A tyrosine at the end of a helix is the landmark of this site on a bacterial short chain dehydrogenase. Around it lie a second tyrosine, a tryptophan and leucines, with arginines along the edges. Every structure and every effect on binding below comes from computation rather than experiment.

Target: MSETPVKSIAITGGASGLGRELALRYARAGWRVAIADRNDERGEATLRELQQTAADAHYQHLDVTDAGAIDAWRDALLSRWGQIDVLINNAGIASHGGVAESSLEDWAAVLDINLMGVVRGCRAFSQVMKQQGHGHIVNIASMAGLIHSPEMASYNASKAAVVALSETMLFELAPFGIGTTVVCPGFFQTNLAESTRSPDAGARDYVNKMLASSELSAADIADQVFSAVAANRFLLLPHKSYRNTFYWKRYLPTLYHRRMADYGIKLAARRQTITITQPQATDGVNE

Starting minibinder, 87 residues: MTLQETAELGAKAGKERGLTKEDMAEILISLSALDHETVIEELKEEVEARRAEGNEPATRALQAILLAFTNNDADEVVEIGEKVLAL

Predicted starting complex, target first:
């Protein structure tokens, strides 16, 4: 009688936010869960939570800009568990700024974390998974990688590059028994309902229903990722409103461009107001 | 034309453009949440743009979507989308 070994997962940026919820979701499924993060206080707190339900839990300080550290983390997990079944590249930073205003230093930092951090993880762990003959790599991108909102150029570019990398990996790694998933969660709330408001009460009811479905928690997204990996799905678009916008971009480009142009006008007007009263008004990214 | 027949036409036209039934259903259902008359005008513009490009499969798929909207109200378009999924 053969036994299936307890599965293991490694997650970057696992101390907080979506990374924490991903870690907790896999812990509840009885997996061995490793998280890596730069914030040791949050990492140790999340580790204590994982220890309540995971088959085994591990935390290590890790900066994804350090390829040597990623290689060492991989090797430590192999020594501990013998195999690595899933990697989630989740570590990333938010960025906001106009293309004319953002510094090249900010560009370099965003790309090194959001893109090269993913590349380093994919490189290090695909080497192991090819030897294993199985595995799955999840890259947390963003709808920003598919829907290129104004005033987010470096973030959009970094996440679009992650989408392209993931598609490359899908075709390159599948022959070795390795699955690939790219997750594109909504990152900023958009006011698509306002720009599409109608005097028809029935249309408003549908728009309100669609907006309610776009208010996913990090835990909801983690549940969808868990299911997508189990099903070997490549593209996961958790937020319905952003998913709809992506389909419009692909299949209704005239409609998409008109609505995005209107959004760009609204953002430009808001920036002028912020510049007058608050010279720098860059907010963090919500989901 | 019945809602079932409209769904079958939409799924067939979408398939010619490379749309899955899931993609076609999402397009129909997502557009049904917008102002109905505005969507019809936007779909007419979209059809003309794809026709001007010479993209026959895209033109035919959009014409099927436009037909669904011109012959039905928003609730009926949602039902058409659900019927597409059931194919």
């Amino acid at each position: 009688m053969s036994e299936t070994p307890v599965k293991s997962i490694a997650i970057t940026g696992g101390a907080s936010g979506l990374g924490r919820e991903l870690a907790l979701r896999y812990a509840r499924a009885g997996w061995r869960v490793a998280i890596a993060d730069r914030n040791d206080e949050r990492g140790e707190a999340t580790l204590r939570e994982l220890q309540q339900t995971a088959a085994d839990a591990h935390y290590q300080h890790l900066d994804v800009t350090d390829a040597g550290a990623i290689d060492a983390w991989r090797d430590a997990l192999l020594s501990r568990w013998g195999q690595i079944d899933v990697l989630i590249n989740n570590a990333g930073i938010a960025s906001h700024g106009g293309v004319a205003e953002s510094s090249l230093e900010d560009w370099a930092a965003v790309l090194d974390i959001n893109l090269m951090g993913v590349v380093r993880g994919c490189r290090a762990f695909s080497q192991v998974m090819k030897q294993q003959g199985h595995g799955h790599i999840v890259n947390i991108a963003s709808m920003a990688g598919l829907i290129h909102s104004p005033e987010m150029a470096s973030y959009n570019a970094s996440k679009a590059a992650v989408v392209a990398l993931s598609e490359t990996m899908l075709f390159e790694l599948a022959p070795f028994g390795i699955g690939t998933t790219v997750v594109c969660p909504g990152f900023f709330q958009t006011n698509l309902a306002e720009s599409t408001r109608s005097p028809d009460a029935g249309a408003r009811d549908y728009v309100n229903k669609m907006l309610a479905s776009s208010e996913l928690s990090a835990a909801d997204i983690a549940d969808q990722v868990f299911s997508a990996v189990a099903a070997n799905r490549f593209l996961l678009l958790p937020h319905k409103s952003y998913r709809n916008t992506f389909y419009w971009k692909r299949y209704l480009p005239t409609l998409y461009h008109r609505r995005m142009a209107d959004y760009g006008i609204k953002l430009a007007a808001r920036r002028q107001t912020i510049t007058i009263t608050q010279p720098q008004a860059t907010d963090g990214v919500n989901e | 034309m019945t809602l079932q027949e409209t769904a079958e036409l939409g799924a067939k036209a979408g398939k010619e453009r490379g749309l899955t039934k899931e993609d076609m259903a999402e397009i129909l259902i997502s557009l049904s949440a917008l102002d109905h008359e505005t969507v019809i005008e936007e779909l007419k513009e979209e059809v003309e743009a794809r026709r001007a490009e010479g993209n026959e499969p895209a033109t035919r798929a959009l014409q099927a979507i436009l037909l669904a909207f011109t012959n039905n109200d928003a609730d009926e378009v949602v039902e058409i989308g659900e019927k597409v999924l059931a194919l």

In the starting model, binder residues R17, L19 and I27 surrounded that tyrosine, Y251, while S30, L31 and L34 lay against target W248. The binder's helix 3 offered glutamates to target R258 and R259. Each candidate was compared with its parent sequence, meaning the best design up to that point.

The first candidate, R17→H with L34→F, was predicted to lose on binding. In the parent, R17 in helix 1 lay against target Y251 and hydrogen-bonded to its backbone, while loop residue L34 touched target W248 and R259. Histidine may lack arginine's reach, but the candidate could not be placed reliably, and neither substitution could be singled out.

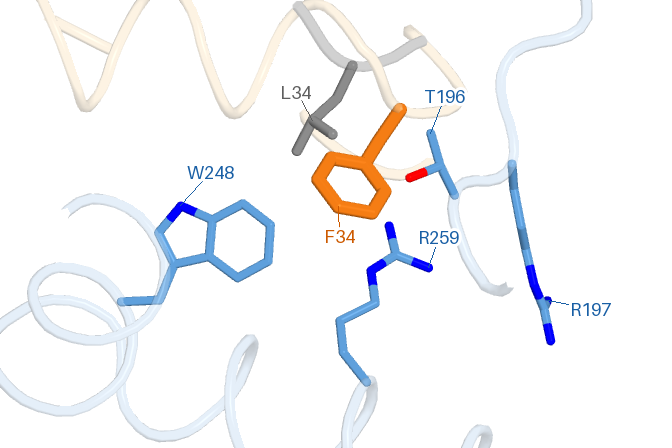
Binder L34→F near target T196, R197, W248 and R259, with the old side chain gray, the new one orange and target residues blue. Throughout, dashed lines are the polar contacts of just the one model drawn; only those that persist from model to model count as bonds in the text.

After R17→P alone, the binder showed a loss in predicted affinity. No dependable pose emerged. Proline cannot donate arginine's hydrogen bond to the backbone of target Y251 and tends to disrupt helices, so either effect could have contributed.

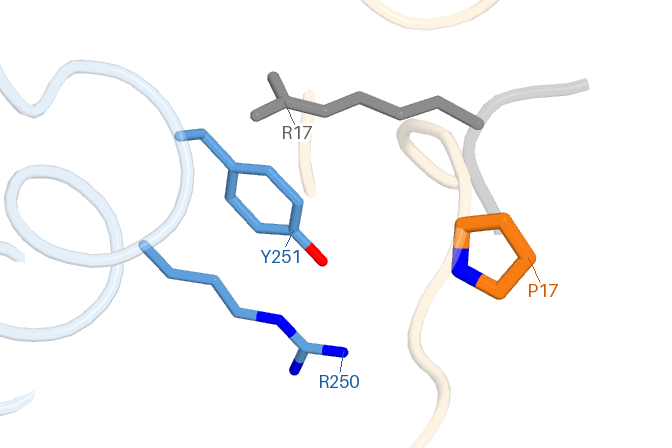
Binder R17→P beside target R250 and Y251.

For modelled binding, S30→M with D35→H was strongly detrimental. S30 in helix 2 had nestled against target N244 and W248, hydrogen-bonding to the tryptophan, whereas loop residue D35 had no lasting target contact. Trading a small hydroxyl for a long side chain seemed the likelier problem, though there was no trustworthy structure to check.

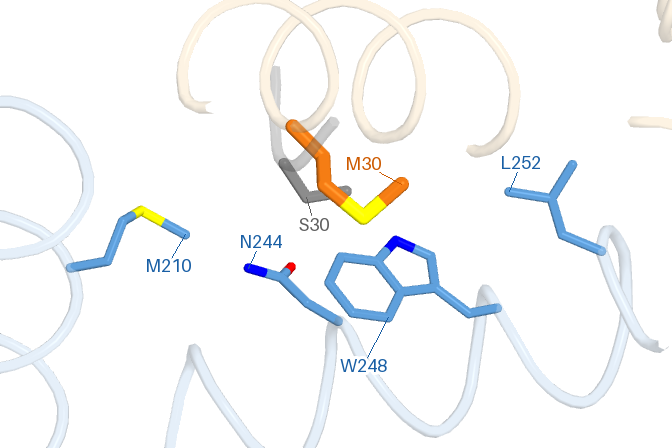
Binder S30→M, laid onto the parent's pose, with target M210, N244, W248 and L252.

Compared with the parent sequence, K44→R with A68→E produced much looser predicted binding. Neither K44 in helix 3 nor A68 in helix 4 had steadily touched the target, and the candidate's placement was uncertain. The contacts did not explain this result.

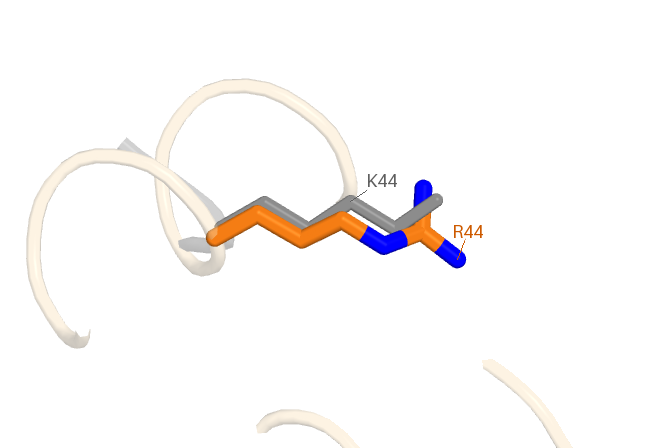
Binder K44→R, with no target residue close enough to draw.

With E45→A and D75→P in place, computed binding was weaker than the parent's. Alanine removed the helix 3 carboxylate that had formed a salt bridge with target R258. D75 had no regular target partner, but proline there could have disturbed helix 5. The model settled on no clear pose, and both explanations stayed open.

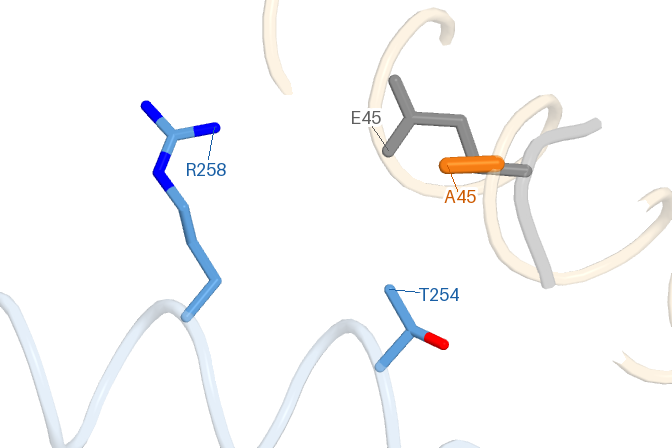
Binder E45→A with target T254 and R258.

The predicted grip of the L19→M candidate tightened greatly. Methionine in this loop rested on target Y251, as leucine had, but its neighbours did more: binder D23 gained packing and a hydrogen bond with Y251, and I27 reached target Y247. The longer, unbranched side chain probably let helix 2 settle better around the tyrosines. This became the parent sequence.

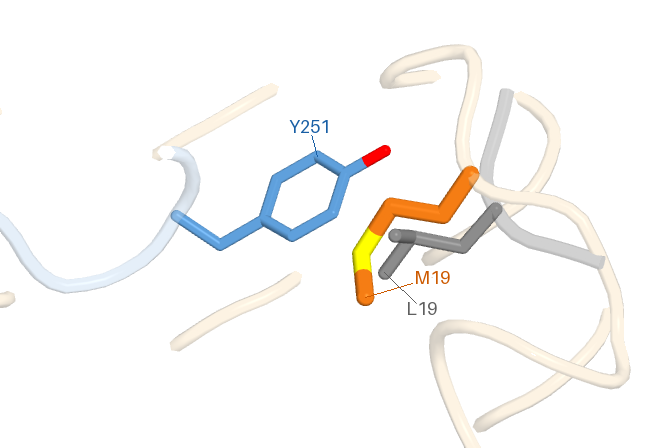
Binder L19→M beside target Y251.

Against that parent, D23→Q with S32→A was expected to win on binding. In helix 2, Q23 kept the packing and hydrogen bond with target Y251 and also leaned on Y247, plausibly thanks to its extra methylene. Binder E26 gained a salt bridge with target R243, while I27 lost touch with target L252. Position 32 had no steady target contact either way, but alanine favors helices and may have shared the credit. Both substitutions were carried forward.

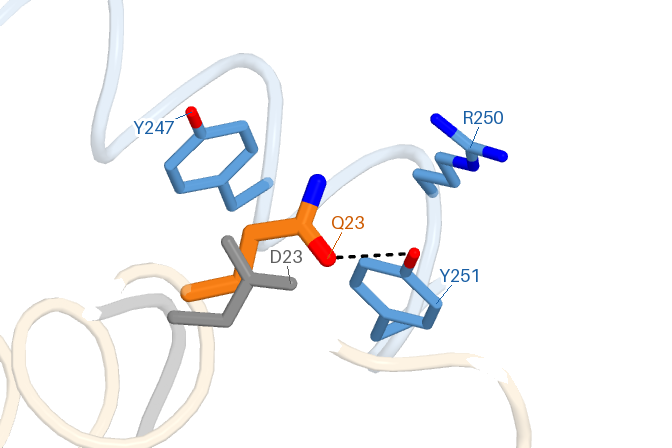
Binder D23→Q with target Y247, R250 and Y251.

After M19→T, the binder showed a large loss in computed affinity. Threonine gave up the contact with target Y251, and the pose shifted. Binder R17 no longer lay on that ring, M24 moved against it, and I27 met target W248. Since both leucine and methionine had reached the tyrosine, threonine was probably too short and polar to hold the arrangement.

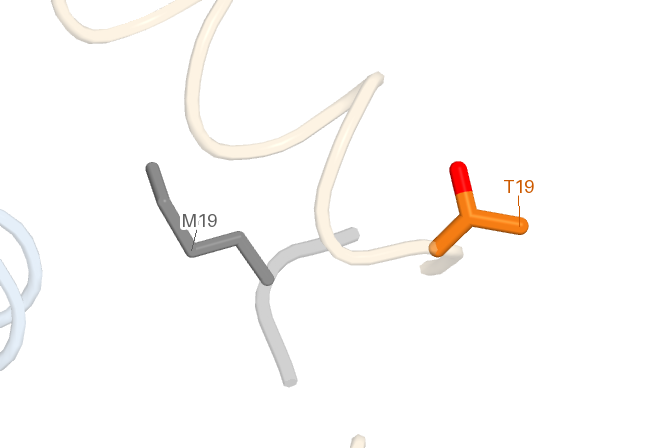
Binder M19→T, with the old binder laid onto the new pose and no target residue near enough to draw.

As far as predicted binding went, K12→E with Q23→E was about neutral. E23 preserved glutamine's contacts with target Y247 and Y251 and added a salt bridge to R250, while binder E46 gained a hydrogen bond to target T254. Position 12 in helix 1 stayed out of the interface. The new salt bridge may have only repaid the cost of stripping water from its charges. The parent sequence was kept.

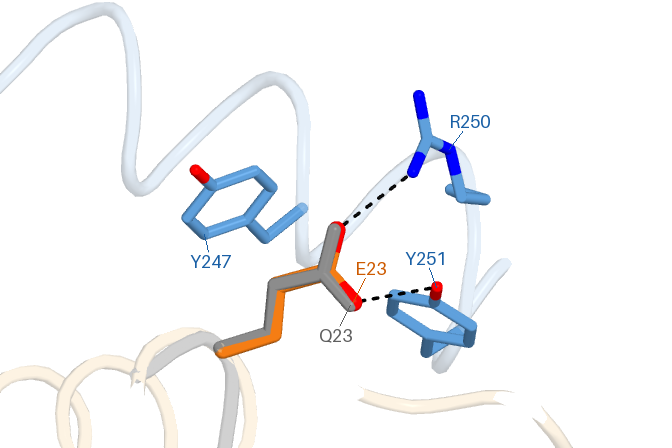
Binder Q23→E with target Y247, R250 and Y251.

S30→Q with E42→W produced far looser modelled binding than the parent sequence. Q30 retained serine's contacts, including the hydrogen bond to target W248. In helix 3, W42 still lay against target L255 and R258 but lost the salt bridge to R259. Elsewhere, binder L62 left target L252, and E46 gained a hydrogen bond to target T254. The missing charge pair was a plausible cause, though extra bulk at position 30 could not be excluded.

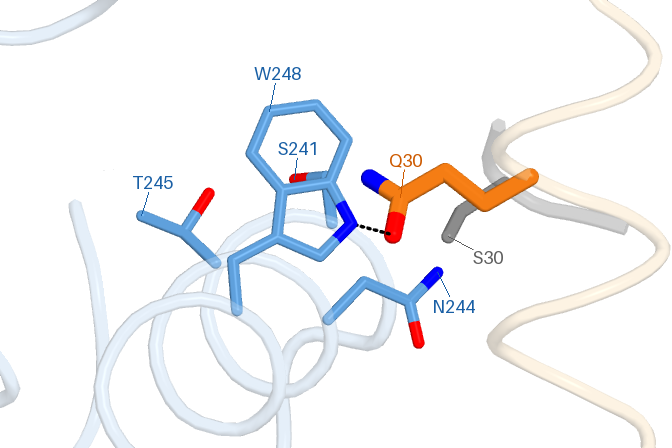
Binder S30→Q among target S241, N244, T245 and W248.

With E42→L and R50→Q in place, predicted binding was much weaker. Leucine likewise kept the packing on target L255 and R258 without the R259 salt bridge. Further along helix 3, Q50 lost the hydrogen bond that R50 made to target T254 in this parent. Binder E46 again gained one to T254, and L62 again left target L252. The repeat suggested that packing could not replace the charge at position 42.

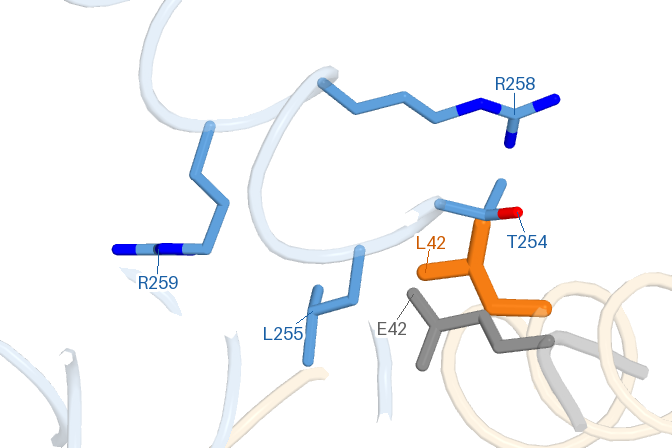
Binder E42→L with target T254, L255, R258 and R259.

The modelled grip of the L31→W candidate loosened sharply. Leucine in helix 2 had fitted against target W248 and L252, and with tryptophan no convincing complex was found. An indole was probably too large for a spot already bordered by the target's own tryptophan.

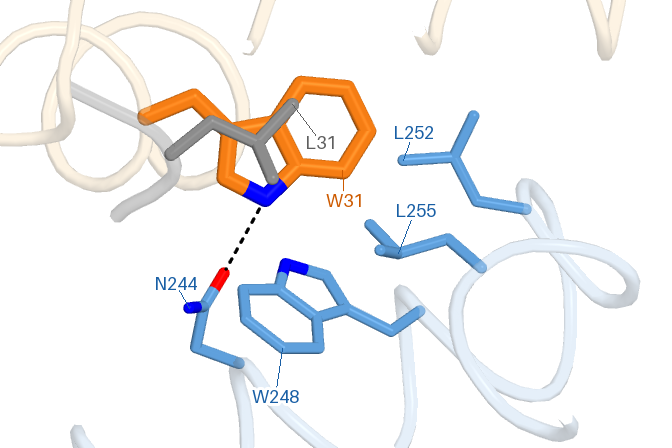
Binder L31→W with target N244, W248, L252 and L255.

Against the parent sequence, S30→I with E42→M was predicted to lose heavily. Its pose was unresolved, but isoleucine cannot form serine's hydrogen bond to target W248, nor methionine a salt bridge to R259. Every replacement at either position had fared badly, although always alongside another substitution, so their separate costs remained unknown.

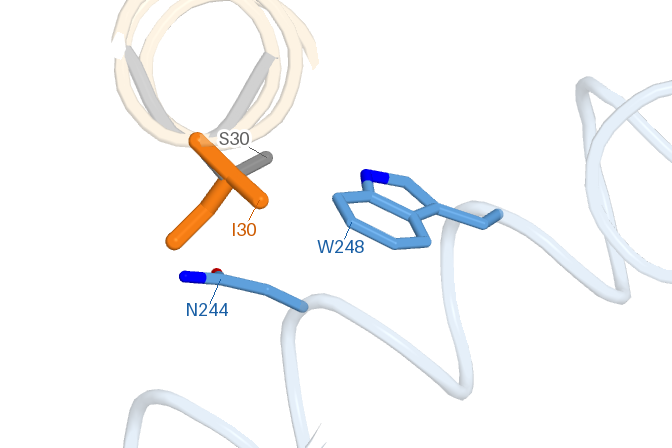
Binder S30→I, laid onto the parent's pose, with target N244 and W248.

After R50→S with L62→S, the binder showed a gain in predicted affinity. S50 dropped the hydrogen bond to target T254, and S62 in helix 4 only grazed target L252. Meanwhile, the backbone of binder G18 gained a hydrogen bond to target Y251, L31 traded target L252 for L255, and E42 added packing against target R259. Smaller side chains may have let the binder seat itself better, though neither was tested alone. This also pointed away from the lost R50 and L62 contacts as the main trouble in the E42→L candidate. Both serines were kept.

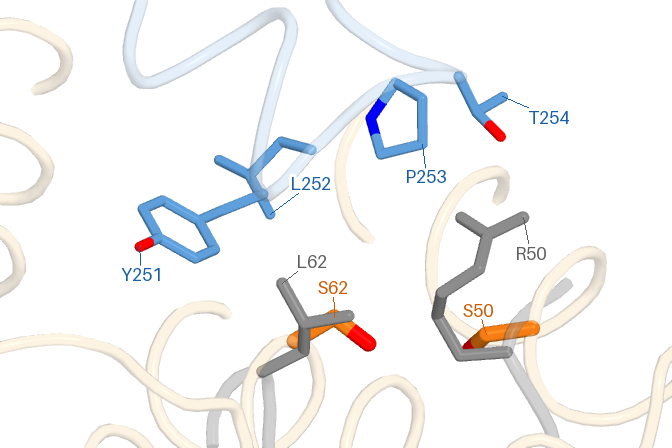
Binder L62→S and R50→S with target Y251, L252, P253 and T254.

That candidate was the best overall, carrying L19→M, D23→Q, S32→A, R50→S and L62→S. Its interface was modelled with confidence, and its predicted binding was far better than the start's.

Final sequence: MTLQETAELGAKAGKERGMTKEQMAEILISLAALDHETVIEELKEEVEASRAEGNEPATRASQAILLAFTNNDADEVVEIGEKVLAL

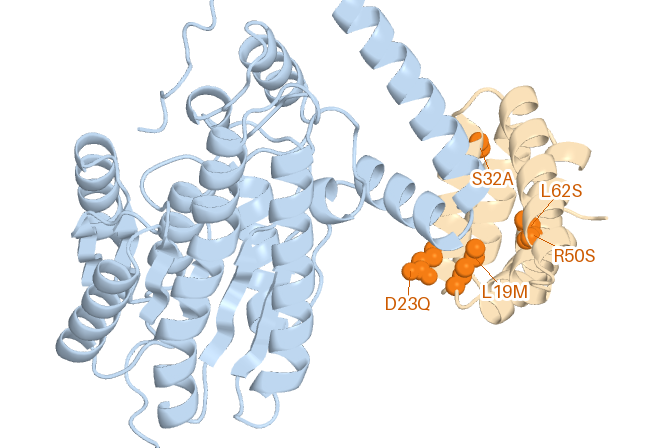
The whole final complex, with the target pale blue, the binder pale orange and side chains that differ from the start as orange spheres.

For this target, the predictions favored a binder that enclosed Y251: arginine at 17 bonding to its backbone, a flexible hydrophobic methionine at 19, and support from the G18 backbone and I27. At binder position 23, glutamine or glutamate spanned target Y247 and Y251. Beside target W248, they favored a small hydrogen-bonding serine at 30 and leucines at 31 and 34.

Around that core, the favored design paired binder E26, E42 and E45 with target R243, R259 and R258, respectively. Binder E46 hydrogen-bonded to the backbone of target T254 and L255, while L43 and I65 covered target L252, with small side chains at 50 and 62.

The clearest things to avoid were proline at 17, a short polar residue at 19 and a bulky aromatic at 31. On the less direct evidence of paired substitutions, the predictions also disfavored enlarging S30 or removing the charge from E42 or E45.